# Side-chain replacements in a nanobody against a bacterial amidase

The target is N-acetylmuramoyl-L-alanine amidase from Ornithobacterium rhinotracheale: MKKVLNVLGIALLLLGMSFSQYDKKIVVIDAGHGGNDHGVVVDSNAEKAISLAIAKKVQNLFKDSEVEIVLLRDEDKFVPLTDRVAKIQKLNPDYVISLHMDSAKDTNRNGSTIYTSKKGKKHEASQALAQKFKNTDYFKDAQLGNANFILLRQVDCPSVIVELGFLTNEADRANLSSENGQAAIAEAIASVIKS

The starting binder is a 125-residue nanobody: QVQLVESGGGLVQTGGSLRLSCAASGRTFSIKAMGWFRQAPGKEREFVSSIKLIIGATFYANSVKGRFTISRDNAKNTVYLQMNSLKAEDTAVYYCAASRGTEGPLWKASDVDYWGQGTQVTVSS

The two are predicted to dock like this:
């Protein structure tokens, strides 16, 4: 009786430990555009390059952690929107953060916007994720919006698009194109992922 | 370089509905946002609604929220404005607008690169 109970108790602990090992958090970072799709370009600053640089900085901040950061692209290549959705669905991540940048003819327009979709399968969780961004010093003034982007509508997990700023705005462009600015954005995104 | 052609205007009674269409042609690959402005007699052209074409984000003037819906058909390079619960104050010439330099909302006429010819909407009591 005592030996059987001790073996059963140890087996339950081992099952608990094994189950805990399978609960690793997976976050997808979607660097927008890529390849022959440059996105917004101002001078030598391309949306495709800045979004990828920030995505890689976020991934590097978690390289030795219990959080796995998966990039939909890790190089300058074109990935169709349908392929981005398919990869997300296969991975079944905890959530997706898609990185983009804005432009305007009025070069005084500036600042970030975080989009969710009212038609998304995890709309309430996506709104909670967007609010986590607003809880950071970096994104506290970001606008919240609704968008019907295929990635936001068709994935089964919470998802947001982050418009990081306007490349057409001098201050936003200086921040988005600088090493220190990109590092600050990556740290803000990392604090969302840790929260 | 880009031509915008509106259709769907007309005469309608208060409370009625109309659907406006705007087909874009020419060098449309560079267009980032499209939208609608309107101009009542003796008034300045004012923002009604816009859509960011890549992500499908939509924006509305406060006077039309809940009554008007903007949508798009990217296969046809066409945007639509569904106008429900029309009021006399909606009477105006409606202009399609497009921008290659602005991805965000087309809040002001200064954001617009291309205008359509306009289509009359008249709401009678």
């Amino acid at each position: 009786m005592k030996k059987v109970l001790n073996v059963l108790g140890i087996a339950l602990l081992l099952l608990g430990m094994s189950f805990s090992q399978y609960d690793k958090k997976i976050v997808v970072i979607d660097a927008g555009h890529g390849g022959n799709d440059h996105g917004v370009v101002v001078d030598s600053n391309a949306e495709k390059a800045i979004s990828l640089a920030i995505a890689k900085k976020v991934q590097n901040l978690f390289k030795d952690s219990e959080v796995e950061i998966v990039l939909l692209r890790d190089e300058d290549k074109f990935v169709p929107l349908t392929d981005r959705v398919a990869k997300i669905q296969k991975l079944n991540p905890d959530y997706v953060i898609s990185l983009h940048m804005d432009s305007a003819k009025d070069t005084n327009r500036n600042g970030s916007t975080i989009y969710t979709s009212k038609k998304g399968k995890k709309h309430e969780a996506s709104q909670a994720l967007a609010q986590k961004f607003k809880n950071t010093d970096y994104f506290k003034d970001a606008q919240l919006g609704n968008a019907n982007f295929i990635l936001l509508r068709q994935v089964d997990c919470p998802s947001v698009i982050v418009e990081l700023g306007f490349l057409t705005n001098e201050a936003d462009r200086a921040n988005l194109s600088s090493e220190n600015g990109q590092a600050a954005i990556a740290e803000a995104i990392a604090s969302v992922i840790k929260s | 370089q880009v031509q915008l052609v509106e259709s769907g205007g007309g005469l309608v009674q208060t409370g009625g509905s109309l659907r406006l269409s705007c087909a874009a042609s020419g060098r449309t690959f560079s267009i980032k946002a499209m939208g609608w402005f309107r101009q009542a007699p003796g008034k300045e052209r004012e923002f009604v609604s816009s859509i960011k074409l890549i992500i499908g984000a939509t924006f509305y003037a406060n006077s039309v929220k809940g009554r008007f819906t903007i949508s798009r058909d990217n296969a046809k390079n066409t945007v639509y404005l569904q106008m429900n619960s029309l009021k006399a104050e909606d009477t105006a010439v409606y202009y399609c607008a497009a921008s290659r330099g602005t991805e965000g909302p087309l809040w002001k006429a200064s954001d617009v690169d291309y205008w359509g010819q306009g289509t009359q909407v008249t709401v009678s009591s």

The site consists mostly of target loops. In binder CDR2, K52 forms salt bridges with target D102 and E163, while I55, A57 and F59 gather around target Y115. CDR3 follows the backbone of target S103 to K105, and binder D111 and D113 pair with target R109 and K105, respectively.

All structures and binding changes here are computed, and none is measured. Numbering is sequential along each chain, with no antibody scheme. Replacements are made in the working design, the best binder so far.

## Design 1: T102->E

T102->E in CDR3 brings a large predicted loss of binding. The threonine rests against target A104 and hydrogen-bonds to the K105 backbone, whereas the variant cannot be placed reliably. An added negative charge probably sits badly near target D102.

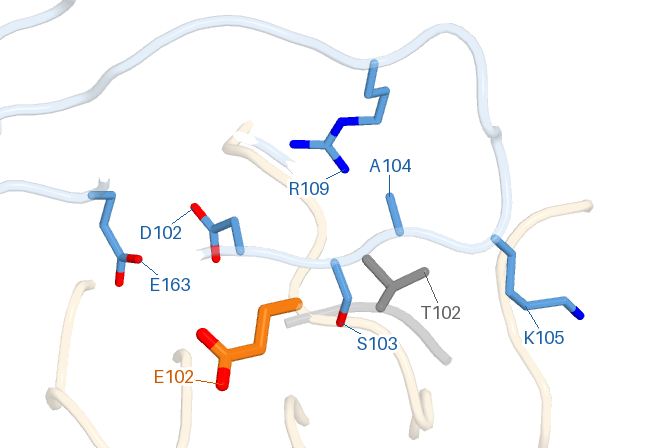
T102->E overlaid on the earlier pose near target D102, A104 and K105, with the old side chain gray, the new one orange and the target blue. Dashes in these pictures mark polar contacts in a single prediction; the text goes by what most predictions agree on, which may be fewer bonds.

## Design 2: L106->Y

CDR3 receives L106->Y, and predicted binding declines. The leucine has no persistent target contact, and the variant's pose is uncertain, so the contacts do not explain the loss.

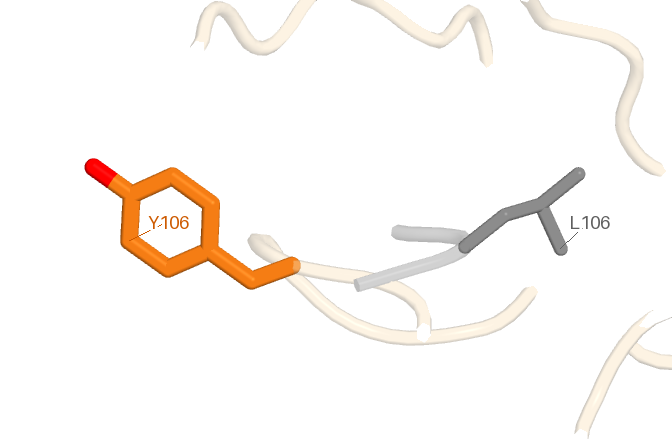
L106->Y overlaid on the earlier pose, with no target residue close enough to draw.

## Design 3: I55->V

With I55->V in CDR2, computed affinity is greatly diminished. The isoleucine nestles among target Y115, A147, F149 and I161, with backbone hydrogen bonds to N148 and F149. The variant has no dependable pose. Valine, one carbon smaller, may underfill this hydrophobic patch.

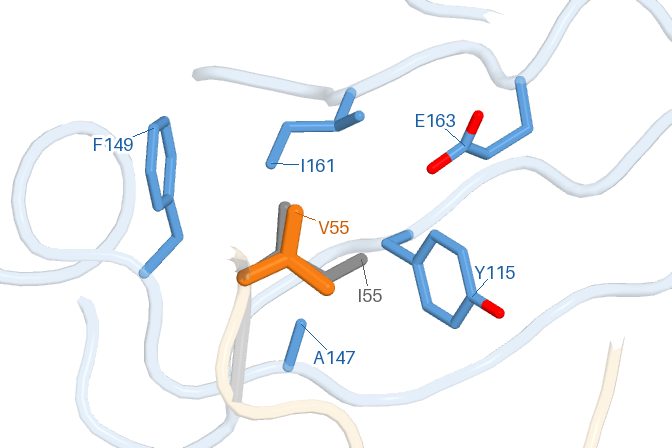
I55->V overlaid on the earlier pose among target Y115, A147, F149 and I161.

## Design 4: A57->M and G101->I

For A57->M with G101->I, the predicted change is a steep decrease in binding. Binder A57 lies against target Y115 and A147, and G101 in CDR3 shares a backbone hydrogen bond with target K105. The variant finds no settled arrangement. Crowding is plausible, but neither replacement is isolated.

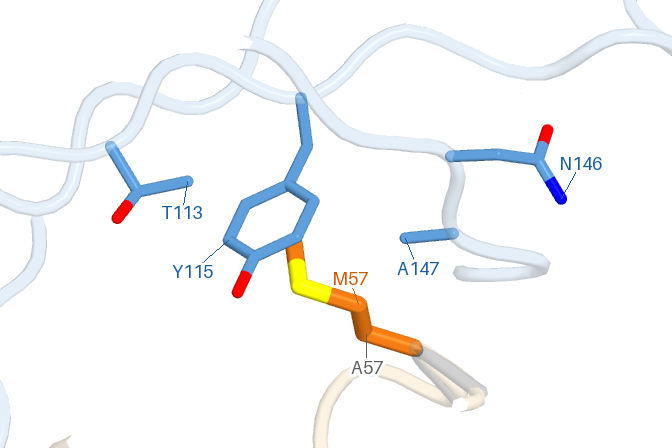
A57->M overlaid on the earlier pose near target Y115 and A147.

## Design 5: A57->R and T102->S

Set against the working design, A57->R with T102->S is predicted to be far inferior. The pair alters both the alanine beside target Y115 and the threonine on target A104, leaving no trustworthy pose. Arginine may be too long, or the threonine methyl may be missed.

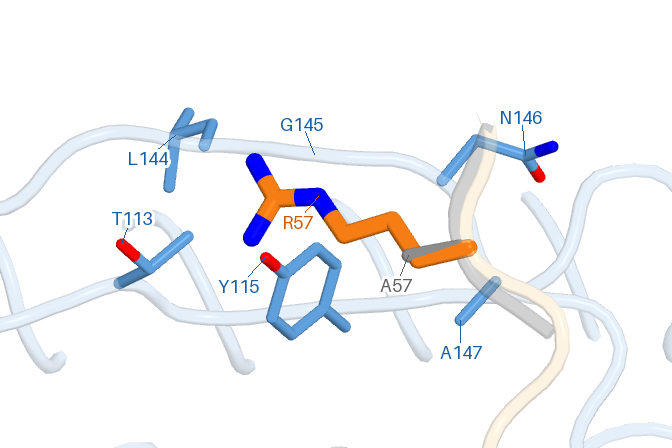
A57->R overlaid on the earlier pose near target Y115, N146 and A147.

## Design 6: S99->T and G101->D

The variant carrying S99->T and G101->D badly underperforms the working design in modelled binding. Both CDR3 positions adjoin target K105, the serine grazing it and the glycine bonding to its backbone. Aspartate might seem suited to a lysine neighbour, but no convincing complex emerges.

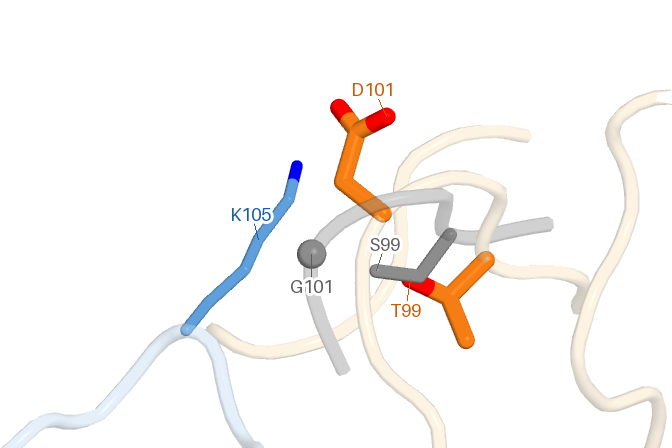
S99->T and G101->D beside target K105.

## Design 7: K52->V

K52->V in CDR2 causes a large predicted loss in complex formation. Valine cannot make the lysine's salt bridges with target D102 and E163, and the binder's placement becomes uncertain. This acidic pair appears to need a long, positive partner.

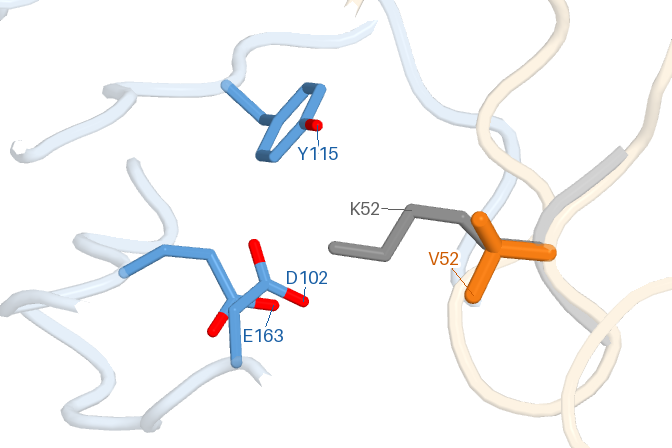
K52->V overlaid on the earlier pose near target D102, Y115 and E163.

## Design 8: S99->T

S99->T is now made alone, and predicted binding falls sharply, so it could account for design 6 without the aspartate. The serine only brushes target K105 and the variant has no reliable pose, leaving the size of the loss unexplained. A branched side chain might disturb the shape of CDR3.

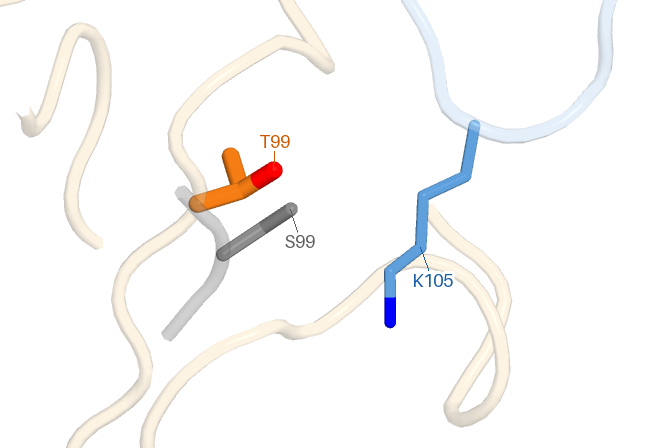
S99->T beside target K105.

## Design 9: A57->F and P105->S

With A57->F and P105->S, expected affinity is much diminished. The alanine meets target Y115 and A147, and the CDR3 proline's backbone hydrogen-bonds to target R109. The variant's contacts cannot be assigned. Every larger residue at 57 has accompanied a loss, suggesting limited room, though always alongside a second replacement.

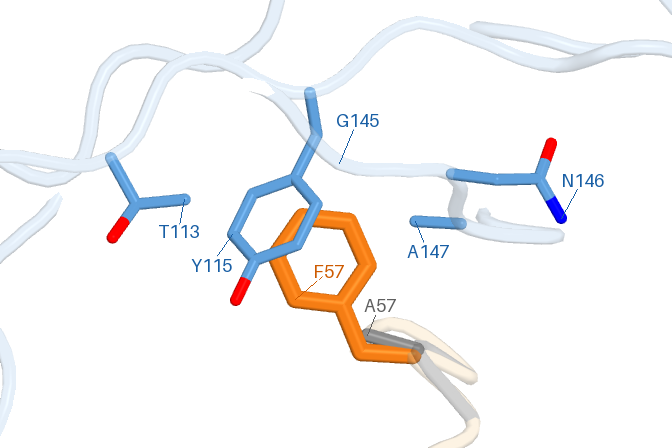
A57->F overlaid on the earlier pose near target Y115, N146 and A147.

## Design 10: I54->Y

For I54->Y in CDR2, the predicted change is a large increase in binding. Isoleucine only skims target H33 and F149, whereas tyrosine packs against both and reaches L81 and H100. Its ring seems to fill a recess lined with histidines and hydrophobic groups. The backbone of binder L106 also gains a hydrogen bond to target R109. This becomes the working design.

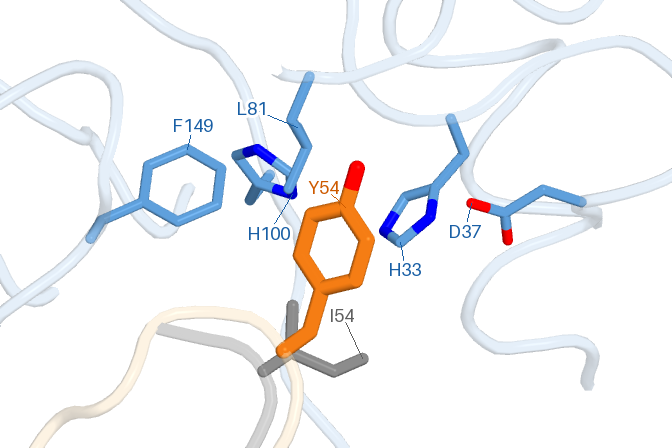
I54->Y among target H33, L81, H100 and F149.

## Design 11: T102->E

Compared with the new working design, T102->E is predicted to bind far more weakly. Here the threonine hydrogen-bonds to target D102 and S103. Glutamate keeps only a backbone bond to S103 and puts its charge near target E47 and D102, supporting repulsion as the cause. The bond from binder L106 to target R109 also disappears.

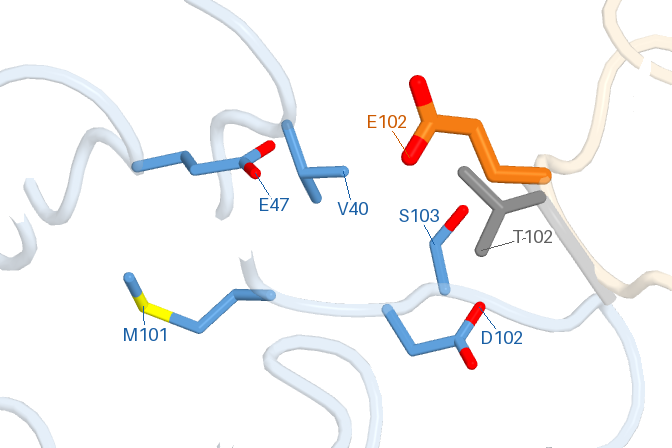
T102->E near target E47, D102 and S103.

## Design 12: G101->Y and L106->Y

Together, G101->Y and L106->Y outperform the working design in predicted binding, and both are carried forward. Where glycine scarcely reaches target S103, Y101 spreads across S103, A104, K105 and T168. Binder Y106 leans on target R109 in place of the leucine's backbone bond.

Binder E103 gains a backbone hydrogen bond to target R109, and binder D111 settles against target K105, although binder R100 now brings a like charge near that lysine. The added packing probably outweighs this cost, but neither tyrosine can take sole credit. L106->Y alone is unfavorable in the starting binder, so context seems to matter.

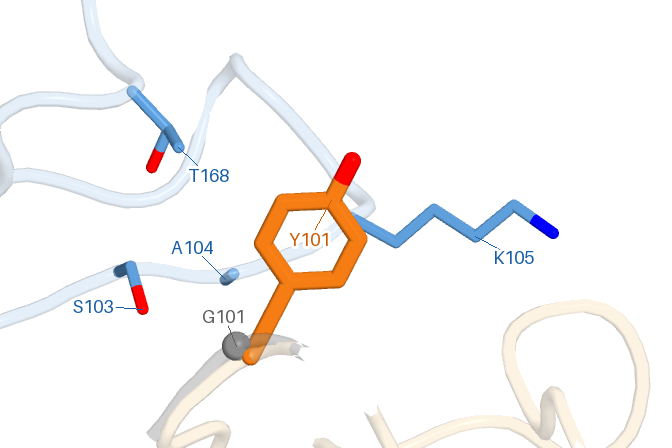
G101->Y beside target S103, A104, K105 and T168.

## Design 13: A57->G and Y106->K

A57->G with Y106->K makes essentially no difference to predicted binding, and the working design stands. Glycine retains only glancing contact around target Y115 and A147, while lysine still lies against target R109. Binder T58 gains hydrogen bonds to target N146 and binder E103 a salt bridge to target R109, but binder K32 leaves target V40. These gains and losses may cancel.

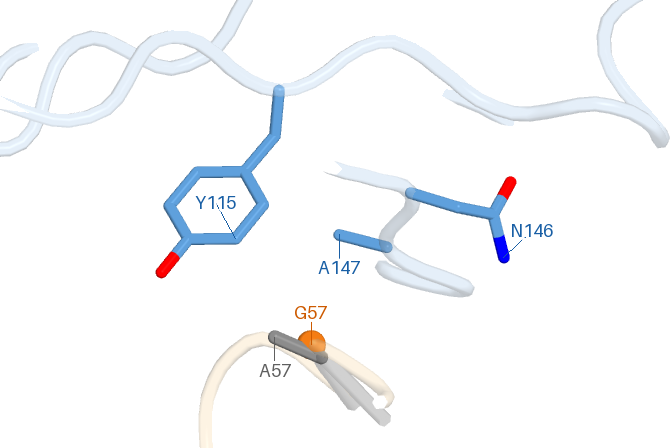
A57->G near target Y115, N146 and A147.

## Design 14: K32->N and Y54->I

The binder receives K32->N and Y54->I, and computed binding declines. In CDR1, asparagine gives up the lysine's contact with target V40. Isoleucine at 54 loses target L81 and H100 and merely grazes H33 and F149. This agrees with design 10, although K32->N may contribute.

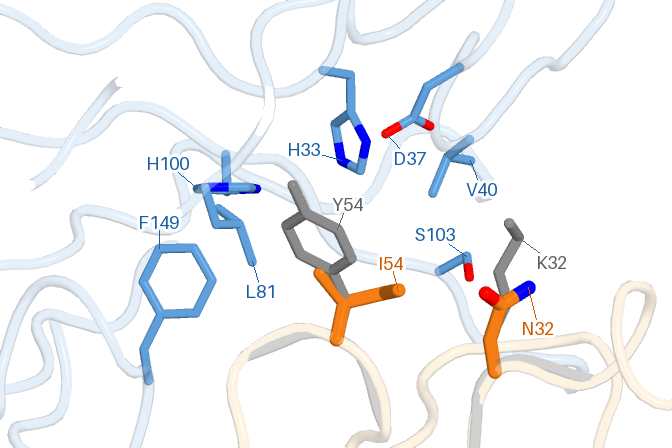
K32->N and Y54->I with target H33, V40, L81, H100 and F149.

## Design 15: I55->Q

With I55->Q, predicted affinity is diminished. Isoleucine contacts target H100, Y115, F149 and I161. Glutamine instead lies against L81 and F149 and hydrogen-bonds to the target backbone at I150 and L151. CDR2 picks up other contacts around target N148 and F149, but binder K52 loses its bonds to target D102 and Y115, and binder K32 loses target V40. The polar amide seems to draw the loop out of its hydrophobic seat.

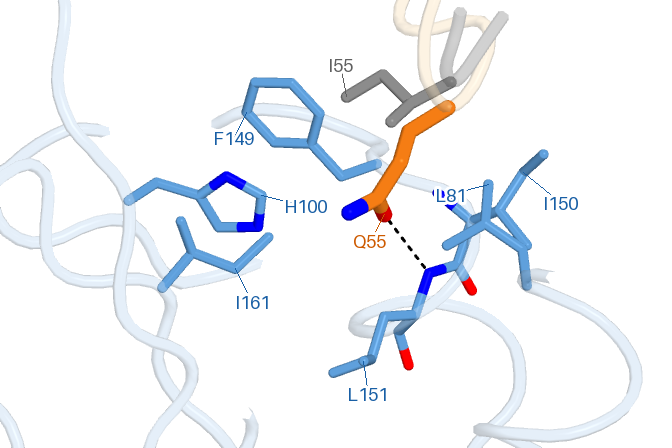
I55->Q, with the old binder overlaid on the new pose, near target L81, F149, I150 and L151.

## The final design

The best binder overall is design 12, carrying I54->Y, G101->Y and L106->Y: QVQLVESGGGLVQTGGSLRLSCAASGRTFSIKAMGWFRQAPGKEREFVSSIKLYIGATFYANSVKGRFTISRDNAKNTVYLQMNSLKAEDTAVYYCAASRYTEGPYWKASDVDYWGQGTQVTVSS

It is predicted to bind far better than the start, and its interface is modelled with confidence.

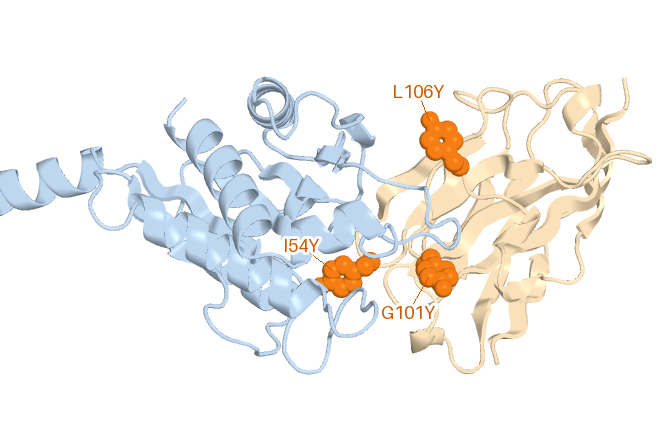
The final complex, with the target pale blue, the binder pale orange and side chains that differ from the start as orange spheres.

## What this target wants from a binder

In CDR2, the predictions favor lysine at 52 for target D102 and E163, tyrosine at 54 for the recess around target H33 and H100, and isoleucine at 55 between target Y115 and F149. Position 57 appears best kept small.

In CDR3, they favor serine at 99 and threonine at 102, with the backbone paired against target S103. Tyrosines at 101 and 106 help as a pair, though 106 may also accept lysine. Salt bridges from binder K108 to target D106 and from binder D113 to target K105 complete the modelled interface, but remain untested by replacement.

The predictions argue against valine at 52, a smaller or polar residue at 55, threonine at 99, a negative charge at 102 and, less certainly, bulk at 57.